Engineer: The target is a DUF6894 domain-containing protein from Methylobacteriaceae, or possibly one domain of it.

Target sequence: MDNGDRGVMTMPQERCHFHCTDGFDVVFDLQGRTVTEEEVRPACASVAADLMQGCAAPVDWSAWIVDVHDAYGQHVMTFGFDEIANEVDIRPALAA

Starting antibody Fv: VH: QVQLVQSGAEVKKPGSSVKVSCKASGGTHGIIIIHWVRQAPGQGLEYLGYIILVLGTINYNEKFKGRVTITADKSTSTAYMELSSLRSEDTAVYYCARGKPERYYSALAYWGQGTMVTVSS VL: DVVMTQSPLSLPVTLGQPASISCRSSQSLGGSFLGNSLTWFQQRPGQSPRRLIYKVSNRDSGVPDRFSGSGSGTDFTLKISRVEAEDVGVYYCMQGLQNPATFGQGTKLEIK

In silico complex, binder last:
Amino acid sequence: MDNGDRGVMTMPQERCHFHCTDGFDVVFDLQGRTVTEEEVRPACASVAADLMQGCAAPVDWSAWIVDVHDAYGQHVMTFGFDEIANEVDIRPALAA
Amino acid sequence: QVQLVQSGAEVKKPGSSVKVSCKASGGTHGIIIIHWVRQAPGQGLEYLGYIILVLGTINYNEKFKGRVTITADKSTSTAYMELSSLRSEDTAVYYCARGKPERYYSALAYWGQGTMVTVSS
Amino acid sequence: DVVMTQSPLSLPVTLGQPASISCRSSQSLGGSFLGNSLTWFQQRPGQSPRRLIYKVSNRDSGVPDRFSGSGSGTDFTLKISRVEAEDVGVYYCMQGLQNPATFGQGTKLEIK
């Protein structure tokens, strides 16, 4: 039972996994996170930004992507690290 | 134990297409990235592209864009590489390879047995 | 594309003696995630390539400790401290930083 009348805009949520890779190295997101369809792209930007901020040495991120699949393994989105510049507010879109 | 088993040798005419399969088994978890590499007789190694097997995400060497199609069948853990408009210089052994998790994931750790594709008029 | 240049291309070696193979990239590999993305492969006659060393200096399991890798930036080296008969084959370096990944021309190691 949900509180359907509360938060009038309750959007469907799904567990998605946000793996980062350049095809040769992979940072796995094995646990995943629960997102709405609208939250997928901001979450990609957040995951990419967090990885880049976490590296002490300068890394060439030009070939890096966030590759997103749902809980059933179906592809949801591919987000290039170079797409971060297109996001107005690059903050964690989802609680950790 | 990780295995990559490729389809058998092919003889093709110029202008036709070939589709090579690569079945991955054993040692699987999470992401599997299948890479394709070729080697003309007596020559070095040349990279073609990769696919993320479960996710379907694809990247190609720009040199082959428009002629190479890389696909996957998640249910059988099989990747495919199709090369169209074949020319005699496409005669080569075609390999698939995958990475393995070490401290971090590392690419091209396991290699298939190779598939000889001969293009002759 | 990043050009990978190996030297020498032909390397005759006496059994038990050391061997050294150089690999140079046309641009720095220092921008790789967690170190330089430089990999060494061995291809014995009639066989598929076998990965020896990844990320410059990490030996794969089952690779003898007489193989070692070093280098950074644009200059990398594979060394075999004591060449054995089973080491005959062609050795390739590869960069995985820039698309497409590219291989060196290969170094053919032979016993003289």

What is the site like?

Analyst: It consists mostly of strands and loops, mixing hydrophobic and acidic residues. All structures and binding outcomes here are computed predictions, not measurements. Numbering runs sequentially along each chain, and each design is compared with the reference, the best so far.

Engineer: True or false: heavy-chain L55->I makes a weaker binder.

Analyst: False, it is predicted to bind more strongly and becomes the reference. The starting antibody has no reliable placement, whereas this CDR-H2 isoleucine rests against target H75 and T78. Branching nearer the backbone may fit that surface better.

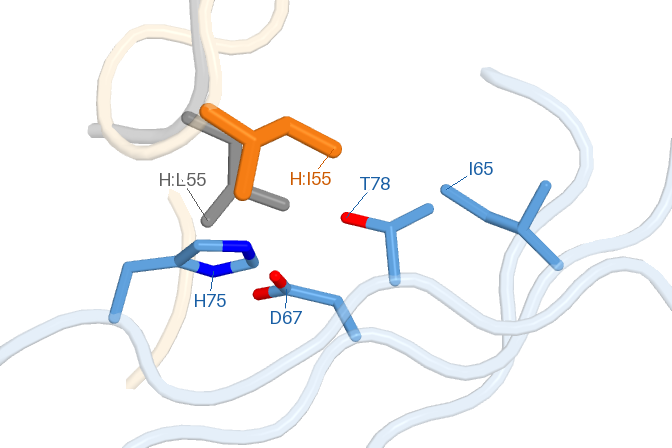
Heavy-chain L55->I, with the old side chain gray, the new one orange, and target I65, D67, H75 and T78 blue. Here and below, any dashes link polar atoms that lie close in one sampled model; the text counts only contacts that most of the models share.

Engineer: Explain whether heavy-chain I33->Q gains or loses affinity.

Analyst: It loses much of its predicted affinity. The CDR-H1 isoleucine lies against target G23, and with glutamine the docking is uncertain. A polar amide probably covers that glycine poorly.

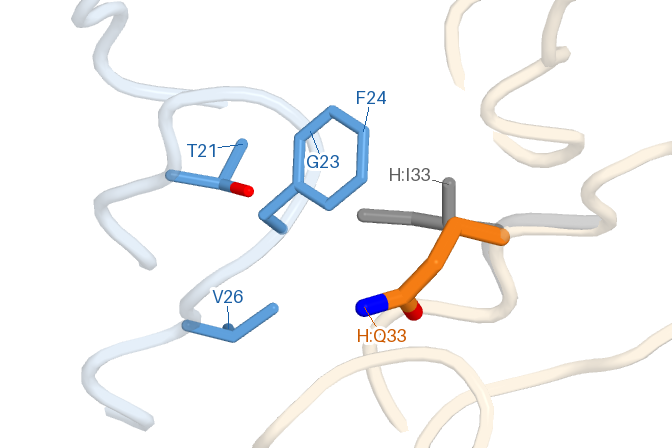
Heavy-chain I33->Q beside target T21, G23, F24 and V26.

Engineer: Would heavy-chain I52->H and I55->L with light-chain G30->S make a stronger or weaker candidate?

Analyst: Far weaker, the prediction suggests, with no dependable pose. In the reference, heavy-chain I52 grazes target T21 and I65, heavy-chain I55 meets target H75 and T78, and light-chain G30 makes no lasting contact. Disturbed CDR-H2 packing is plausible, but no edit is isolated.

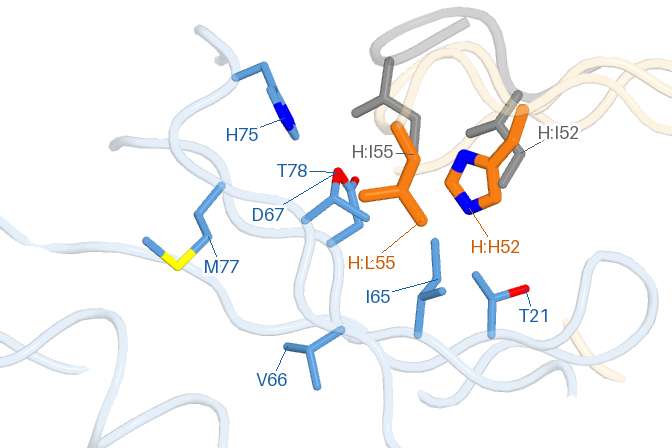
Heavy-chain I52->H and I55->L near target T21, I65, H75 and T78.

Engineer: Should heavy-chain Y50->D with Y104->F be considered a gain-of-binding design?

Analyst: No, modelled binding falls sharply and the placement becomes unclear. Heavy-chain Y50 covers target G23 and F24, while Y104 in CDR-H3 hydrogen-bonds to target D25. Aspartate may be unwelcome near this acidic loop, and phenylalanine lacks tyrosine's hydroxyl.

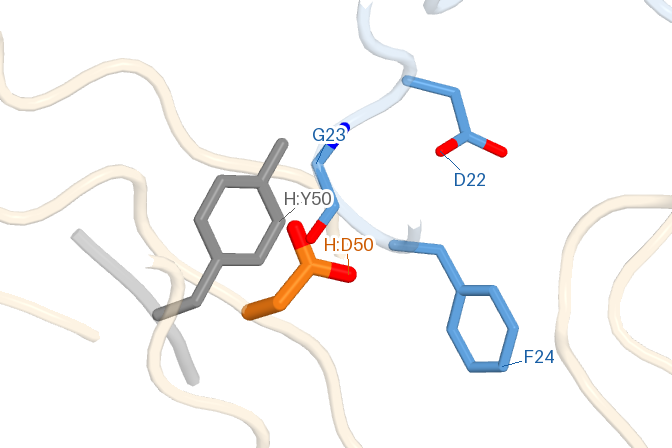
Heavy-chain Y50->D beside target D22, G23 and F24.

Engineer: Does heavy-chain Y50->F with light-chain G31->R weaken or strengthen binding?

Analyst: It weakens predicted binding, leaving the pose unsettled. Phenylalanine keeps the ring that meets target G23 and F24 but drops the hydroxyl. Arginine replaces a CDR-L1 glycine whose backbone hydrogen-bonds to that of target D60. Either edit could be responsible.

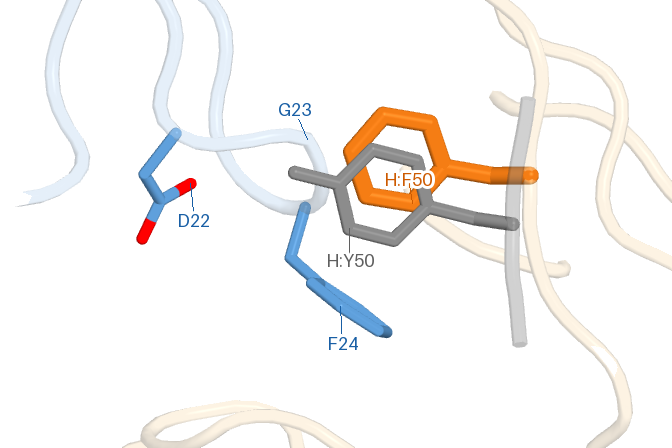
Heavy-chain Y50->F beside target D22, G23 and F24.

Engineer: True or false: heavy-chain I33->V with R103->Q makes a weaker binder.

Analyst: True, it is predicted to be weaker, and its docking is doubtful. Valine shortens the side chain against target G23. Glutamine replaces an arginine that only brushes target F28, though its charge might suit this acidic site.

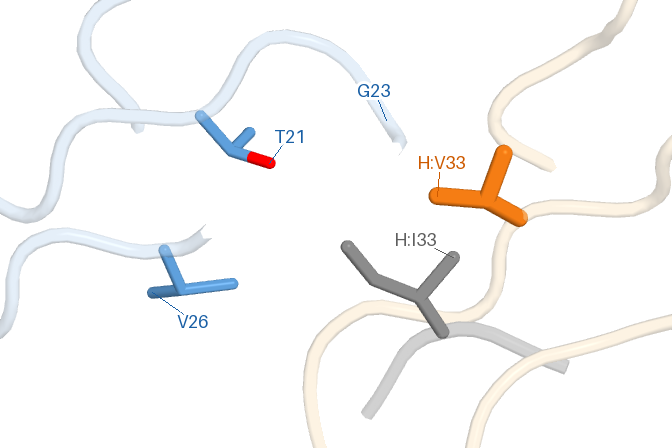
Heavy-chain I33->V near target T21, G23 and V26.

Engineer: Explain whether combining heavy-chain I33->Y, I55->L and A107->T gains or loses affinity.

Analyst: Computed affinity drops steeply, and no clear pose emerges. Heavy-chain A107 nestles against target F24, sharing a backbone hydrogen bond. Threonine there and tyrosine over target G23 may crowd the loop, while leucine may disturb packing on target H75 and T78.

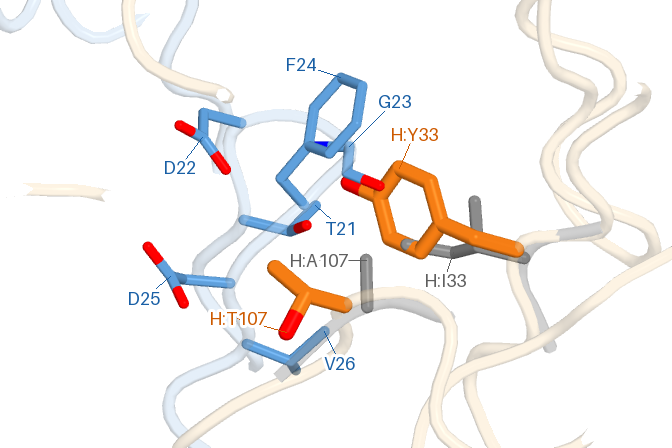
Heavy-chain I33->Y and A107->T around target G23, F24 and D25.

Engineer: Would light-chain G96->I be a stronger or weaker candidate?

Analyst: Much weaker, by the prediction. This CDR-L3 glycine skims target F24, and the isoleucine design cannot be placed reliably. The position may lack room for a branched side chain or need glycine's backbone freedom.

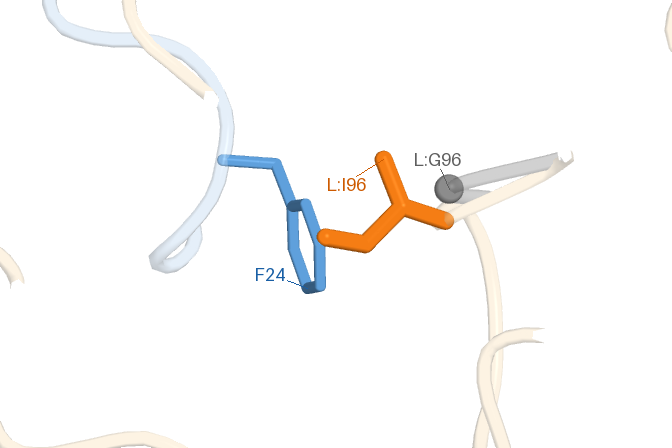
Light-chain G96->I beside target F24.

Engineer: Should light-chain S32->Y be considered a gain-of-binding edit?

Analyst: No, a large loss is predicted. The CDR-L1 serine just reaches target V59, and tyrosine leaves the docking uncertain. Its ring is perhaps too bulky here.

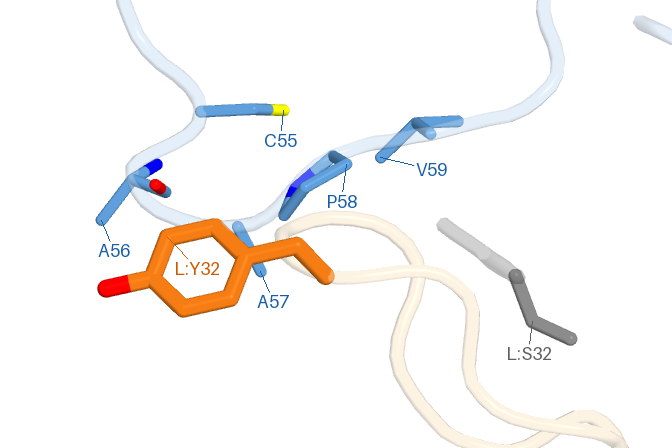
Light-chain S32->Y near target C55, P58 and V59.

Engineer: Do heavy-chain V54->Q, P101->V and Y104->P together weaken or strengthen binding?

Analyst: They strengthen predicted binding, and all three enter the reference. Valine at 101 packs against target F28, which proline only grazed, while positions 54 and 104 lose their hold on target H75 and D25, respectively.

The pose also shifts. Heavy-chain Y50, R103 and Y105 gain packing on target D22, L30 and F24, in that order. Heavy-chain I31 leaves target T21, and heavy-chain Y105 and A107 lose backbone hydrogen bonds to target V26 and F24. The added packing may outweigh these losses, but no single edit can take the credit.

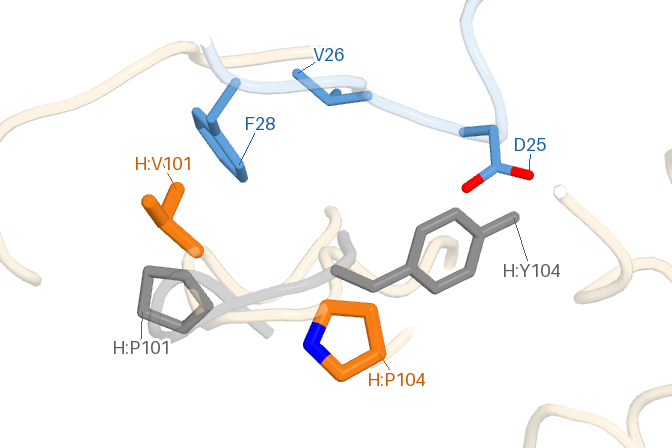
Heavy-chain P101->V and Y104->P near target D25, V26 and F28.

Engineer: True or false: light-chain A101->D makes a weaker binder.

Analyst: True, it is expected to be far weaker, with no trustworthy pose. The CDR-L3 alanine sits against target F24, and burying a carboxylate beside that ring is probably costly.

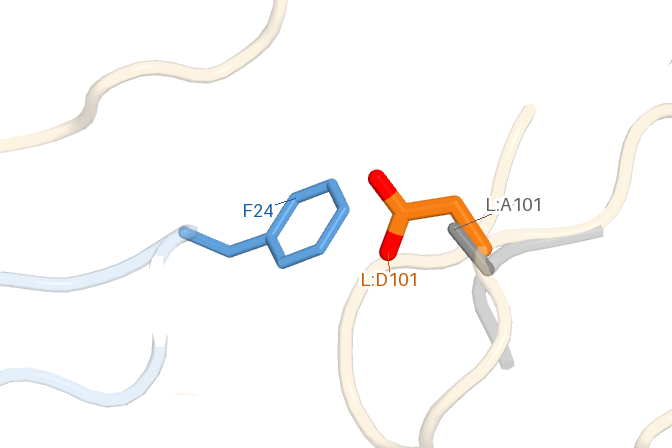
Light-chain A101->D beside target F24.

Engineer: Explain whether heavy-chain L53->Y with I55->L gains or loses affinity.

Analyst: It loses modelled affinity heavily, and its placement is unresolved. Heavy-chain L53 has no consistent target contact, while I55 leans on target H75. Leucine at 55 may spoil that fit, although tyrosine could also distort CDR-H2.

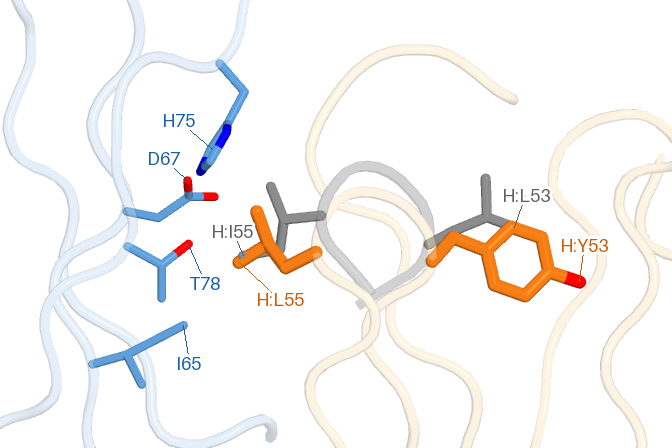
Heavy-chain L53->Y and I55->L near target I65, D67, H75 and T78.

Engineer: Would heavy-chain H35->L with L108->Y be a stronger or weaker candidate?

Analyst: Far weaker in the prediction, without a settled pose. Both original residues touch target F24, and the histidine hydrogen-bonds to the backbone of target G23. Leucine's side chain cannot make that bond, and tyrosine may overfill the space.

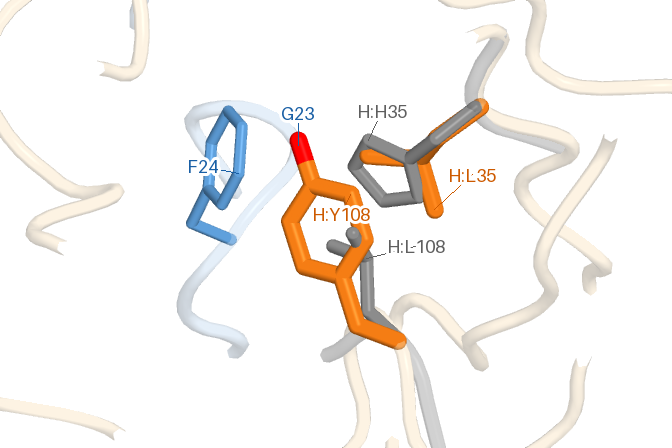
Heavy-chain H35->L and L108->Y around target G23 and F24.

Engineer: Should heavy-chain Q54->P with light-chain N36->D be considered a gain-of-binding design?

Analyst: Yes, it gains predicted binding and becomes the reference. Proline meets target G73, where glutamine had no stable contact. Light-chain position 36 has none before or after, so contacts do not explain its role.

As the pose moves, heavy-chain I31 reaches target H19, heavy-chain T57 hydrogen-bonds to target T78, and light-chain G31 forms a backbone hydrogen bond with target D60. Heavy-chain Y50 loses its packing and hydrogen bond with target D22, and light-chain L34 leaves target W64. Proline may help by stiffening CDR-H2, but its effect is not isolated.

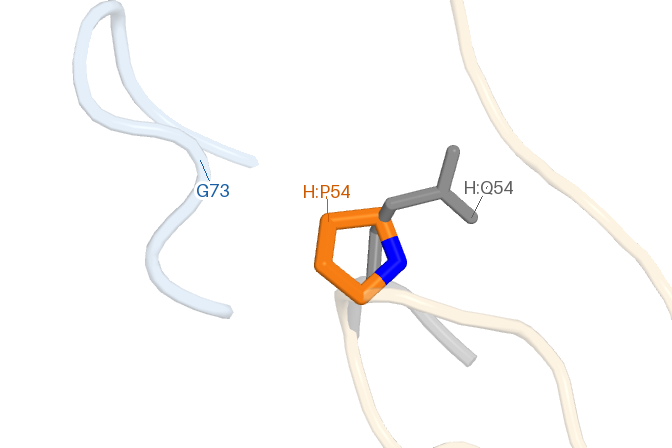
Heavy-chain Q54->P beside target G73.

Engineer: Does heavy-chain I55->L with light-chain S32->W weaken or strengthen binding?

Analyst: It greatly weakens computed binding, and the docking becomes unreliable. The reference isoleucine contacts target D67 and H75, and the serine brushes target V59. Altered branching and excess bulk are both plausible causes, given the earlier single edits.

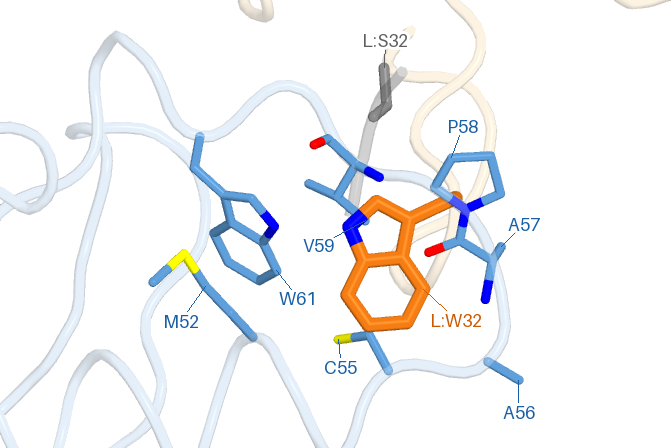
Light-chain S32->W near target C55, P58, V59 and W61.

Engineer: True or false: heavy-chain I31->D and I33->V with light-chain T39->Y make a weaker binder.

Analyst: True, predicted binding weakens. Aspartate gives up heavy-chain I31's packing on target H19, V26 and F28. Valine still meets target G23, and tyrosine lightly touches target F24 and D25, where threonine had no regular contact. The lost hydrophobic packing is a likely cause, though the edits come together.

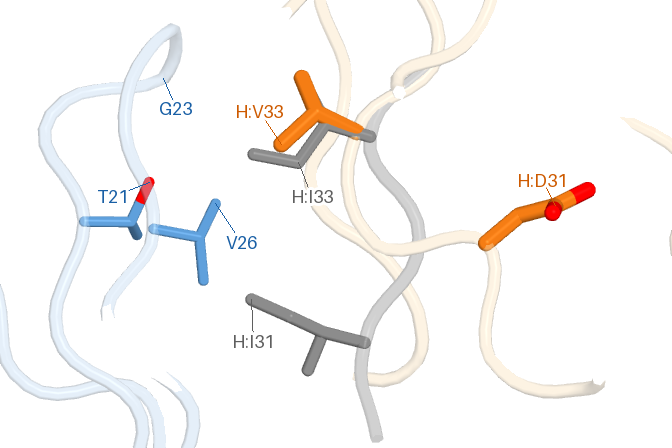
Heavy-chain I31->D and I33->V near target T21, G23 and V26.

Engineer: Explain whether light-chain G31->L gains or loses affinity.

Analyst: It gains predicted affinity and becomes the reference. Leucine keeps glycine's backbone hydrogen bond with target D60 and adds packing against target P58, V59 and D60. It apparently covers more surface without disturbing that bond.

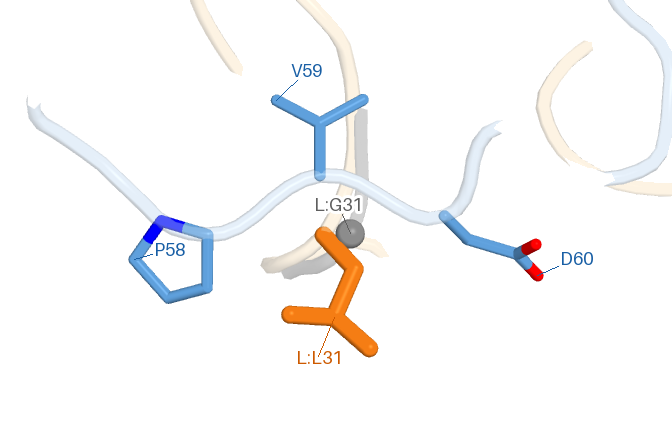
Light-chain G31->L beside target P58, V59 and D60.

Engineer: Which design is best overall?

Analyst: This last one, carrying heavy-chain V54->P, L55->I, P101->V and Y104->P with light-chain G31->L and N36->D. It is predicted to bind far better than the start, with moderate confidence in its interface.

Final sequence: VH: QVQLVQSGAEVKKPGSSVKVSCKASGGTHGIIIIHWVRQAPGQGLEYLGYIILPIGTINYNEKFKGRVTITADKSTSTAYMELSSLRSEDTAVYYCARGKVERPYSALAYWGQGTMVTVSS VL: DVVMTQSPLSLPVTLGQPASISCRSSQSLGLSFLGDSLTWFQQRPGQSPRRLIYKVSNRDSGVPDRFSGSGSGTDFTLKISRVEAEDVGVYYCMQGLQNPATFGQGTKLEIK

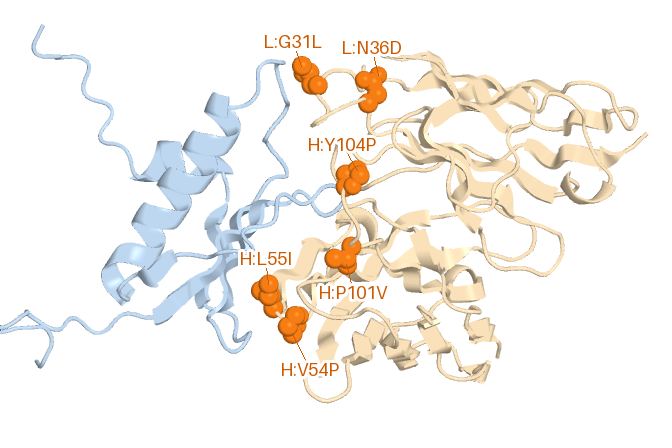
The final complex, with the target pale blue, the binder pale orange, and side chains differing from the start as orange spheres.

Engineer: What does this target want from a binder?

Analyst: The predictions favor a close, mostly hydrophobic fit around target G23 and F24, supplied by heavy-chain I33, H35, Y47, Y50, Y105 and A107 and light-chain M94 and A101. The histidine adds a hydrogen bond to the target backbone.

They also favor hydrophobic heavy-chain I31 over target H19, V26 and F28, and beta-branched heavy-chain I55 against target D67, H69 and H75. Light-chain L31 covers target P58 to D60, and aromatic light-chain F33 meets a patch including target L51, W61 and W64. Polar support includes heavy-chain T57 hydrogen-bonding to target D67 and T78, and a salt bridge from light-chain K55 to target D25.

They disfavor glutamine at heavy-chain 33, leucine at heavy-chain 55, aspartate at light-chain 101, and bulky side chains at light-chain 32 and 96.